# Mutational analysis of a minibinder against a membrane-anchored ubiquitin-fold protein

The surface covered by the binder lay across the β-strands and adjoining loops of a membrane-anchored ubiquitin-fold protein from Apioideae, where exposed hydrophobic side chains were bordered by polar and charged groups. All structures and binding effects described here were computed, and none was measured.

Target sequence: MPEEELIQLKFRIYDGTDIGPFRYSPSSTVATLKDRVVSDWPKDKKIAPKVANDVKLISSGKILENSKTVSQCKMSFGELGLITMHAVVQPSLAKVKTEKKIDEAPQKNCACTIM

Starting binder sequence: SNNSSDDEEIEELKIEIADQIVIFDYAVENGYKLAAKYKKEIEELAKNAKTAKELRKVAELGLKYIKEVFENS

Structure prediction before any mutation:
């Protein structure tokens, strides 16, 4: 079975936006899926992962482990054979500086309230 | 066990809500403690929901809460 049996996956991010669908081999690892999620994360989102390890994939009530393959994750296929995973980024690590509003003189004495 | 299209939608929605609950737990572990309250509310609403319409509303609320967690954390 050289080229079929690909599984369609899409990734729903925190705001309900979907990345994909993409076709994957059942032998693809969760780590590989995370790389794709980072690579294809919509550029207009305020929160984005920096590296694959910032991403958690959730399916069927479980956080998926990087070393598992798609076939090992015991996912529930939808009616159409499309699997939706949820992709989230660590909340505190997801904050990305959105602007280069730093006038290249980032004051070391930002008298900000530290809370 | 009645085989209607609502039964299939109910199962899919229960799976989506189960994923939402995992996401709330993850948010709590990462310092967003308000998500624990959201988790409990969603769990209770999902336990009481009997129809696909009710579960759909629960999943919509859960997504709203998830968006709030990640956009305002």
């Amino acid at each position: 079975m050289p080229e079929e049996e690909l599984i369609q996956l899409k990734f729903r991010i925190y705001d309900g936006t979907d990345i994909g669908p993409f076709r994957y081999s059942p032998s693809s690892t969760v780590a590989t899926l995370k790389d794709r999620v980072v690579s294809d994360w919509p550029k207009d989102k305020k929160i984005a992962p920096k590296v694959a390890n910032d991403v958690k994939l959730i399916s069927s009530g479980k956080i998926l482990e990087n070393s598992k393959t798609v076939s090992q994750c015991k996912m529930s296929f939808g009616e159409l054979g499309l699997i939706t995973m949820h992709a989230v980024v660590q909340p505190s690590l997801a904050k990305v500086k959105t602007e280069k509003k730093i006038d290249e003189a980032p004051q070391k004495n930002c008298a900000c309230t530290i809370m | 066990s009645n085989n209607s299209s609502d039964d299939e939608e109910i199962e899919e929605l229960k799976i989506e809500i189960a994923d939402q609950i995992v996401i709330f737990d993850y948010a709590v572990e990462n310092g967003y403690k308000l998500a624990a309250k959201y988790k409990k509310e969603i769990e209770e609403l999902a336990k009481n929901a009997k129809t696909a319409k009710e579960l759909r509303k629960v999943a919509e609320l859960g997504l709203k809460y998830i968006k709030e967690v990640f956009e305002n954390s």

The 73-residue minibinder met this surface with two helices. Its first crossed target Ile58, His86 and Val88 and the loop containing Ser60 and Gly61, while its third lay along the target loop from Tyr14 to Gly16. Each mutant was made from the best design so far, termed the parent, and compared with it.

## 1. Asp19 to Asn, Ile23 to Leu and Ala27 to Phe

In the binder's first helix, Asp19 hydrogen-bonded to target His86 and the backbone of Ser60 and Gly61. Ile23 rested against target Ile58, His86 and Val88, and Ala27 grazed target Pro91. On this prediction, the mutations would make binding far weaker. No reliable complex emerged, so the loss could not be traced to any one substitution.

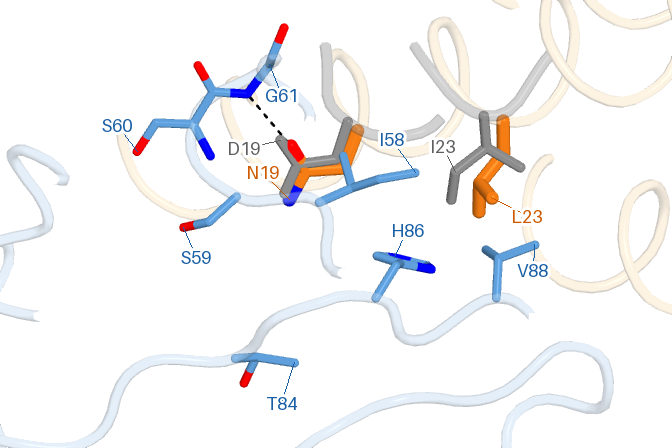
Asp19 to Asn and Ile23 to Leu near target Ile58, His86 and Val88, with old side chains gray, new ones orange and target residues blue. Each close-up shows one of several predicted models, with close polar atoms joined by dashes; only those that persist from model to model count as bonds in the text.

## 2. Glu12 to Leu, Ala18 to Leu and Asp19 to Glu

Binder Glu12 had no lasting partner, Ala18 brushed target Gly61, and Asp19 engaged the same loop. Relative to the parent, predicted binding deteriorated. Leu18 settled against target Gly61, Glu19 kept the aspartate's hydrogen bonds and Leu12 remained free, so the contacts did not explain the decline.

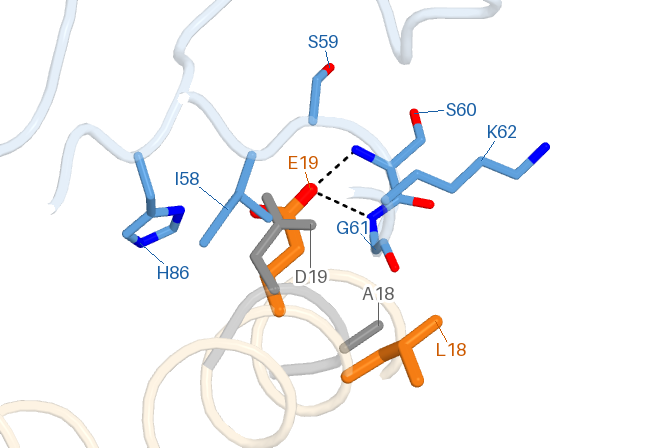
Asp19 to Glu and Ala18 to Leu beside target Ser60, Gly61 and His86.

## 3. Ser5 to Asp and Glu12 to Lys

These mutations added one charge and reversed another early in the binder's first helix, where neither residue steadily touched the target. Modelled in complex, the mutant was seemingly no different as a binder. Neither new side chain found a partner, which probably explained the indifference, and the parent was retained.

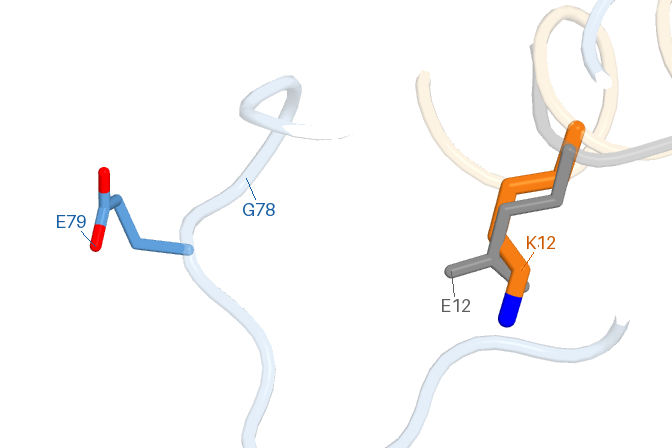
Glu12 to Lys with target Gly78 and Glu79.

## 4. Leu63 to Asn and Glu71 to Leu

In the binder's third helix, Leu63 contacted target Gly16, while Glu71 lay against target Tyr14 near the similarly charged Asp15. The computed effect was a looser hold on the target. Leu71 still met the tyrosine, but Asn63 made no stable contact. Lost packing at position 63 may have outweighed any relief of charge repulsion.

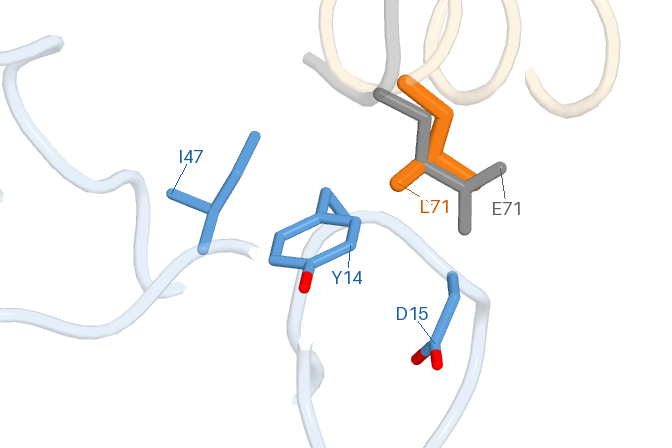
Glu71 to Leu beside target Tyr14, Asp15 and Ile47.

## 5. Asp19 to Asn and Ser73 to Gly

Binder Asp19 linked target His86 with the Ser60–Gly61 backbone, whereas the terminal Ser73 was unengaged. From the model, one would expect this mutant to bind about as tightly as the parent, which was kept.

Asn19 preserved the backbone hydrogen bonds but lost the histidine. Elsewhere, binder Leu63 reached target Arg12, and binder Lys67 gained a main-chain hydrogen bond to target Tyr14. An amide of aspartate's size could apparently satisfy the loop, although these gains may have concealed a cost.

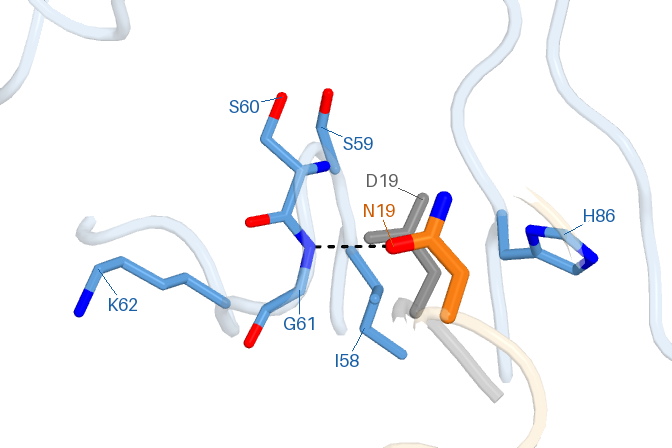
Asp19 to Asn with target Ser60, Gly61 and His86.

## 6. Ile66 to Thr and Glu71 to Ser

Both original residues, in the binder's third helix, leaned on target Tyr14. The mutations were predicted to weaken binding. Thr66 hydrogen-bonded to the tyrosine's backbone, but Ser71 only skimmed target Tyr14 and Ile47, and binder Asp19 lost contact with target Ser59. The new polar bond probably failed to compensate for poorer coverage of the aromatic ring.

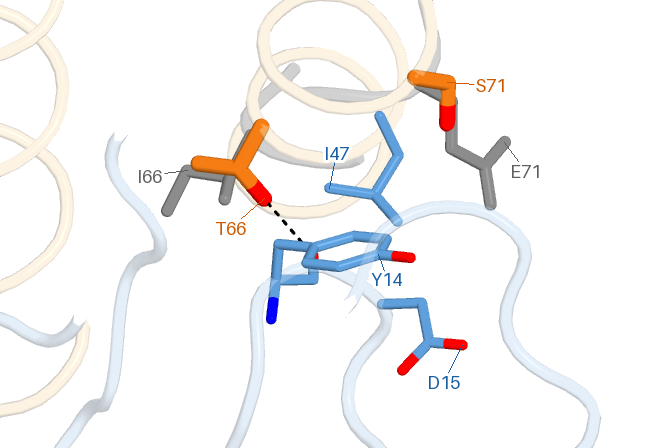
Glu71 to Ser and Ile66 to Thr around target Tyr14, Asp15 and Ile47.

## 7. Glu8 to Gly, Glu16 to Asp and Asp19 to Leu

Binder Glu8 sat near the like charge of target Glu79, Glu16 formed a salt bridge with target Arg12, and Asp19 bonded to the target's Ser60 loop. Predicted binding deteriorated sharply, and the binder could not be placed with confidence. Leucine's inability to accept the loop's hydrogen bonds was a likely cause, although shortening residue 16 may have contributed.

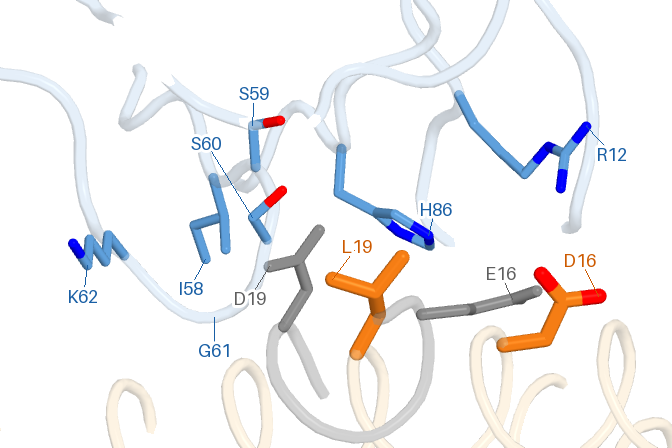
Asp19 to Leu and Glu16 to Asp near target Arg12, Ser60 and His86.

## 8. Asp19 to Arg, Leu63 to Arg and Ser73 to Ala

Binder Asp19 nestled among target Ile58, Ser59 and His86, Leu63 touched target Gly16, and Ser73 was free. The modelled mutant appeared a much weaker binder, with no dependable bound arrangement. A long cation was presumably unsuited to the aspartate's site, but its effect was not separated from that of the second arginine.

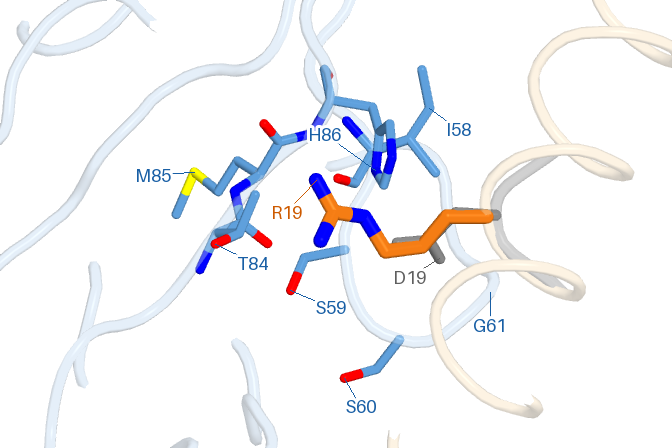
Asp19 to Arg, superimposed on the parent's pose, with target Ile58, Ser60 and His86.

## 9. Ile23 to Arg and Lys67 to Arg

Binder Ile23 covered target Ile58, His86 and Val88, and Lys67 lay against target Asp15. The computed hold on the target became far looser, leaving the binder's position uncertain. Burying a charge on the largely hydrophobic strand surface seemed a likelier cause than the conservative exchange at position 67.

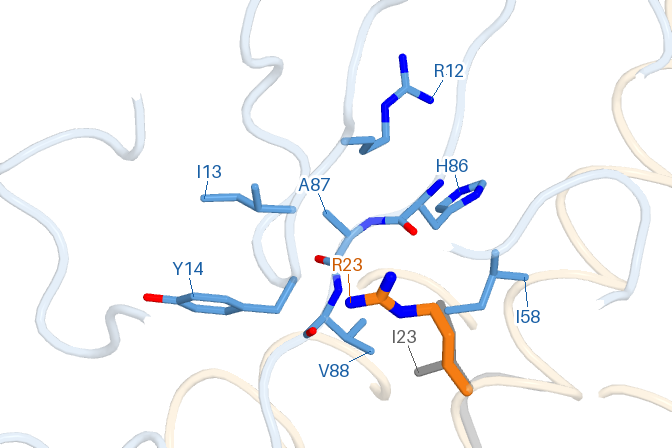
Ile23 to Arg, overlaid on the parent's pose, with target Ile58, His86 and Val88.

## 10. Tyr26 to Glu and Leu63 to Met

Tyr26, in the binder's first helix, contacted target Lys56, Val88 and Gln90 and hydrogen-bonded to the glutamine's backbone. Leu63 rested on target Gly16. One would expect this mutant to bind more tightly than the parent, and both mutations were carried forward.

Glu26 formed a salt bridge with target Lys56 and touched target Ile63. Met63 lay against target Arg12, and binder Lys67 gained a main-chain hydrogen bond to target Tyr14. Charge pairing and methionine's flexible reach were both plausible benefits, but neither was isolated.

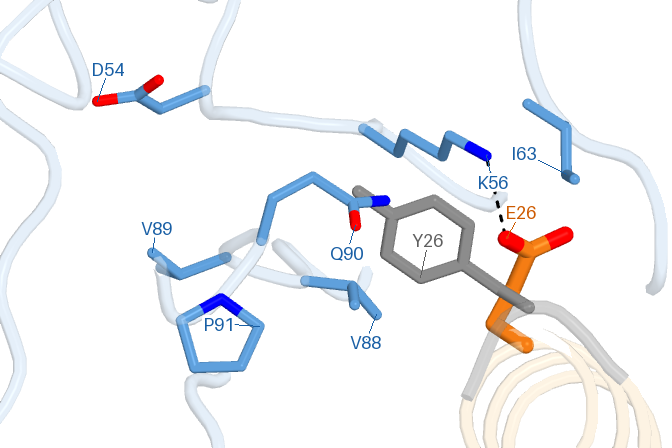
Tyr26 to Glu among target Lys56, Ile63, Val88 and Gln90.

## 11. Asp19 to Leu and Asn30 to Gly

In the new parent, Asp19 still bonded to the target's Ser60 loop, while Asn30 lightly touched target Gln90 and Pro91. On this prediction, the pair would weaken binding greatly, and no credible complex formed. This second result with leucine pointed to a need for hydrogen bonding at position 19, although glycine could also have destabilized the helix.

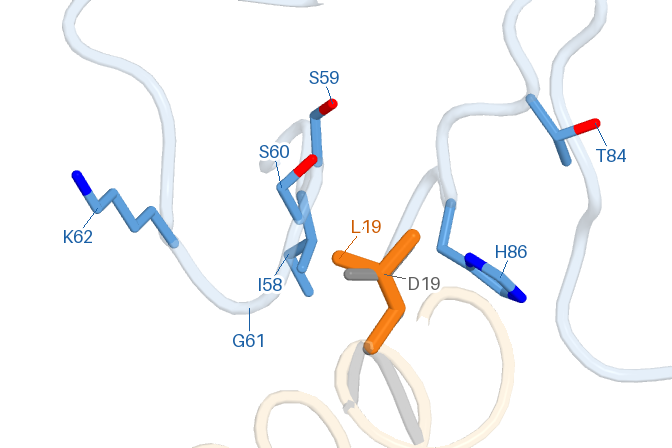
Asp19 to Leu, placed on the parent's pose, beside target Ser60, Gly61 and His86.

## 12. Glu11 to Pro, Glu16 to Leu and Phe70 to Leu

Binder Glu11 had no regular partner, Glu16 paired with target Arg12, and Phe70 covered target Tyr14 and Val88. Relative to the parent, computed binding deteriorated severely, and the interface could not be defined. A proline within the first helix, removal of the salt bridge and loss of the aromatic ring could each have contributed.

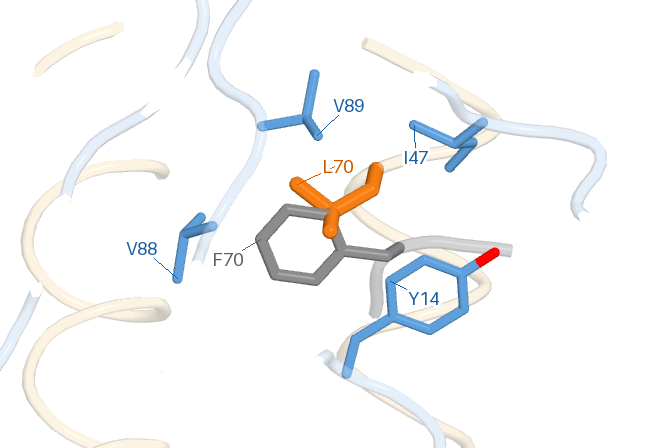
Phe70 to Leu with target Tyr14, Ile47 and Val88.

## 13. Ile23 to Leu, Lys67 to Arg and Phe70 to Ala

Binder Ile23 met target Ile58, His86 and Val88; Lys67 engaged target Tyr14 and Asp15; and Phe70 spanned target Tyr14 and Val88. In the model, the mutant seemed a weaker binder.

Leu23 lost target His86, Arg67 lacked the main-chain hydrogen bond, and Ala70 no longer reached target Val88. Binder Asp19 also lost its bond to the histidine. The decline probably reflected these accumulated losses across both helices.

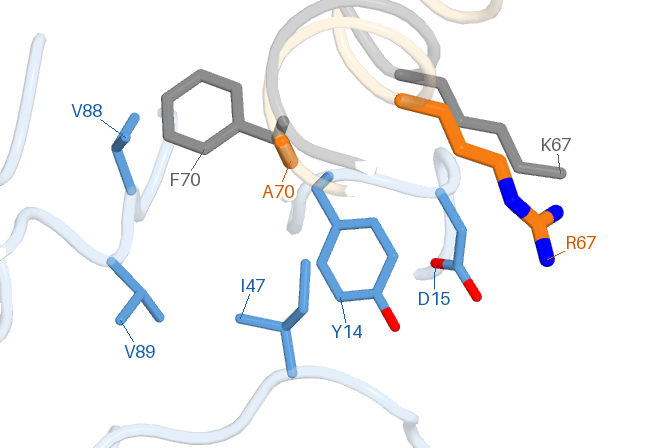
Phe70 to Ala and Lys67 to Arg near target Tyr14, Asp15 and Val88.

## 14. Val22 to Phe, Glu29 to Lys and Tyr65 to Leu

Val22, in the binder's first helix, fitted against target Ile58, Gly61 and Ile63, while binder Glu29 and Tyr65 made no persistent target contact. The predicted hold was looser. Phe22 additionally reached target Lys62, and Met63 reached target Gly16, but binder Asp19 and Glu26 lost their respective bonds to target His86 and Lys56. The bulky ring may have displaced these flanking interactions.

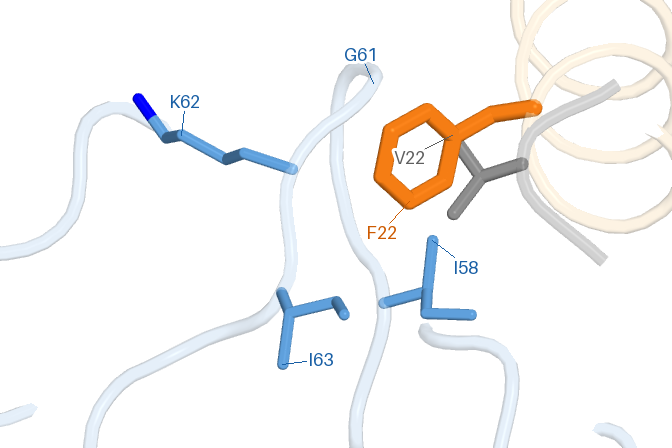
Val22 to Phe against target Ile58, Gly61, Lys62 and Ile63.

## 15. Glu8 to Leu, Val22 to Ala and Glu44 to Ala

Of these binder residues, only Val22 consistently touched the target, at Ile58, Gly61 and Ile63. The mutant would be expected to bind about as tightly as the parent, and was not adopted. Ala22 retained only target Gly61, and the other two sites stayed unengaged, suggesting that valine's additional packing contributed little.

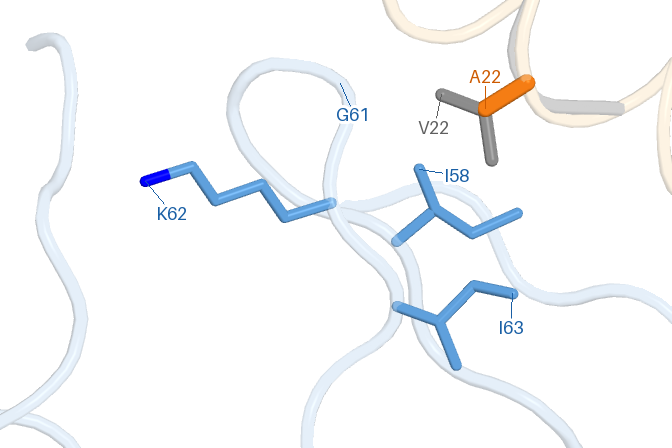
Val22 to Ala with target Ile58, Gly61 and Ile63.

## 16. Asp19 to Glu and Phe70 to Ala

Binder Asp19 held the target's Ser60 loop, and Phe70 lay over target Tyr14 and Val88. Together, the mutations were predicted to make binding much weaker, and no trustworthy pose resulted. Each had appeared earlier in a mutant that retained a defined interface, so disturbing both helices in this way may have compounded their costs.

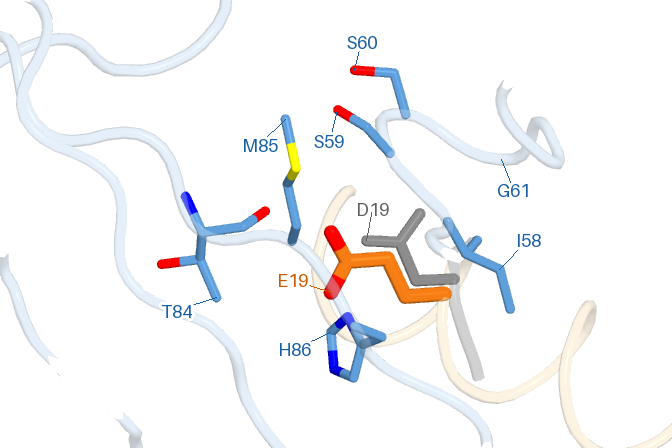
Asp19 to Glu, superimposed on the parent's pose, near target Ser60, Gly61 and His86.

## 17. Asn30 to Leu and Glu68 to Asp

Asn30, late in the binder's first helix, grazed target Gln90 and Pro91, while Glu68 in the third had no steady partner. Predicted binding improved, and this mutant became the parent.

Leu30 rested against target Gln90, and binder Phe70 reached target Ile47, although binder Glu71 approached the like charge of target Asp15. Asp68 remained unengaged. Fuller packing at the interface edge was a plausible explanation, though an indirect effect of Asp68 could not be excluded.

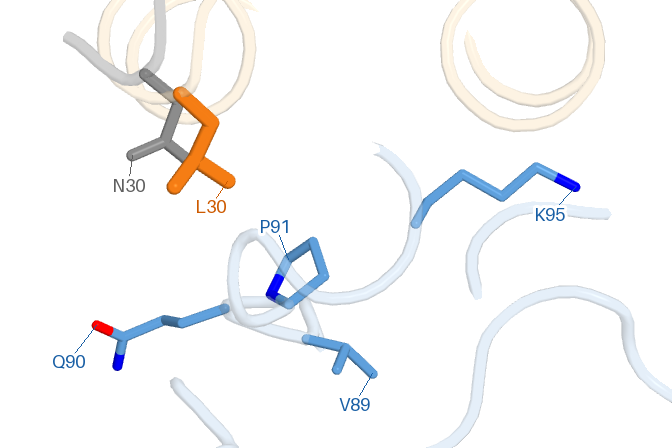
Asn30 to Leu beside target Gln90, Pro91 and Lys95.

## 18. Glu11 to Arg, Ile15 to Asn and Gln20 to His

In the binder's first helix, Ile15 brushed target Ser60, and neither Glu11 nor Gln20 made lasting contact. The modelled mutant appeared a stronger binder, and all three mutations were retained.

Asn15 lay against target Ser60 and hydrogen-bonded to target Ser76, His20 met target His86, and Arg11 stayed free. Binder Met63 gained target Tyr14 and Gly16, while binder Glu16 lost a hydrogen bond to target His86. The amide probably suited the serine-bearing loops and the imidazole may have added useful packing, but their contributions were not separated.

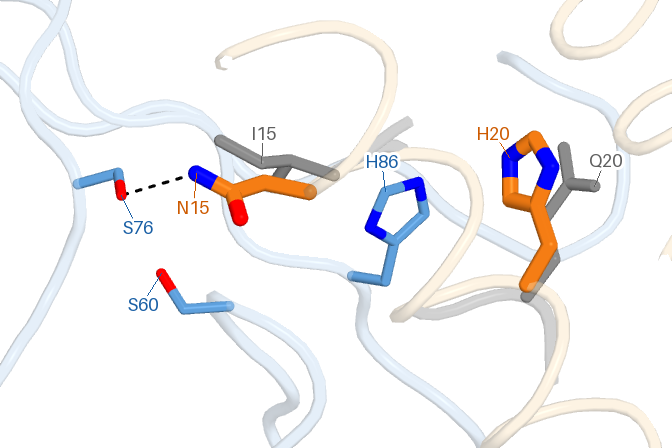
Ile15 to Asn and Gln20 to His with target Ser60, Ser76 and His86.

## 19. Glu8 to Asn, Glu12 to Asn and Phe70 to Ile

Binder Glu8 and Glu12 skimmed the target loop from Phe77 to Glu79, and Phe70 contacted target Tyr14 and Ile47. The computed hold loosened, so the parent stood. Ile70 kept only the tyrosine, and the new asparagines made little or no contact. Binder Ile23 regained target Ile58, but binder Asn15 lost its bond to target Ser76. That loss and isoleucine's shorter reach at position 70 were possible causes.

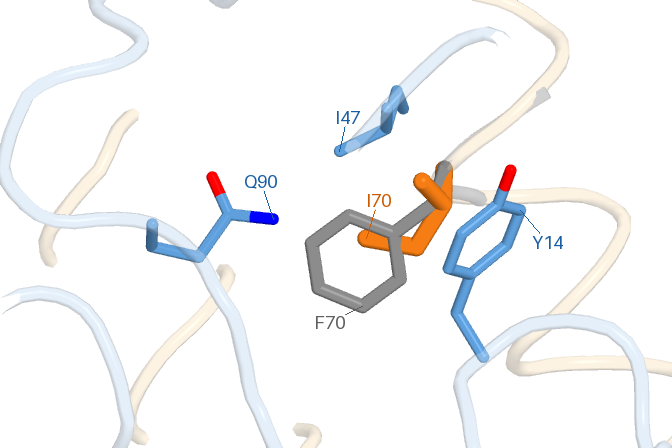
Phe70 to Ile, with the parent overlaid on the mutant's pose, near target Tyr14, Ile47 and Gln90.

## The final design and the preferences of the target

The best design was mutant 18, which also carried the mutations of mutants 10 and 17. Its interface was confidently modelled, and its predicted binding was far better than that of the starting design.

Final binder sequence: SNNSSDDEEIRELKNEIADHIVIFDEAVELGYKLAAKYKKEIEELAKNAKTAKELRKVAELGMKYIKDVFENS

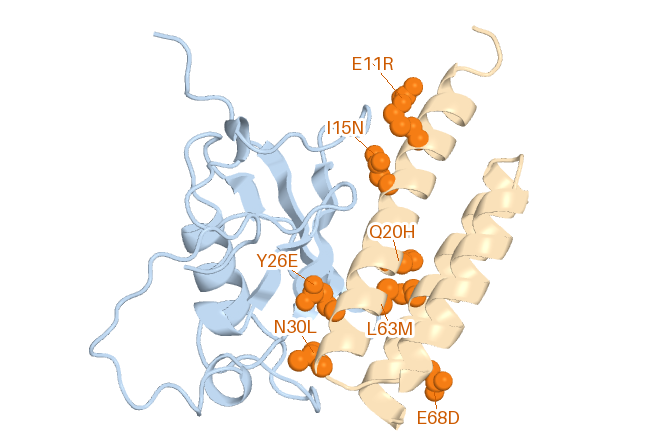
The final complex, with the target pale blue, the binder pale orange and side chains differing from the start shown as orange spheres.

On the binder's first helix, the predictions favored a short hydrogen-bond acceptor at position 19 for the target's Ser60–Gly61 backbone: aspartate, with asparagine tolerated in one combination. They also favored hydrophobic Ile23 over target His86 and Val88, a small residue at 22, and glutamates at 16 and 26 opposite target Arg12 and Lys56. Binder Asn15, His20 and Leu30 extended this face to target Ser76, His86 and Gln90.

On the third helix, the predictions favored surrounding target Tyr14 with nonpolar side chains: flexible Met63, branched Ile66 and aromatic Phe70. Because mutations were made in groups, these individual preferences remained inferences. The changes to avoid, as judged by predicted binding, were long or nonpolar residues at binder position 19, bulk at 22, a positive charge at 23, proline within the first helix, and smaller side chains at 66 and 70.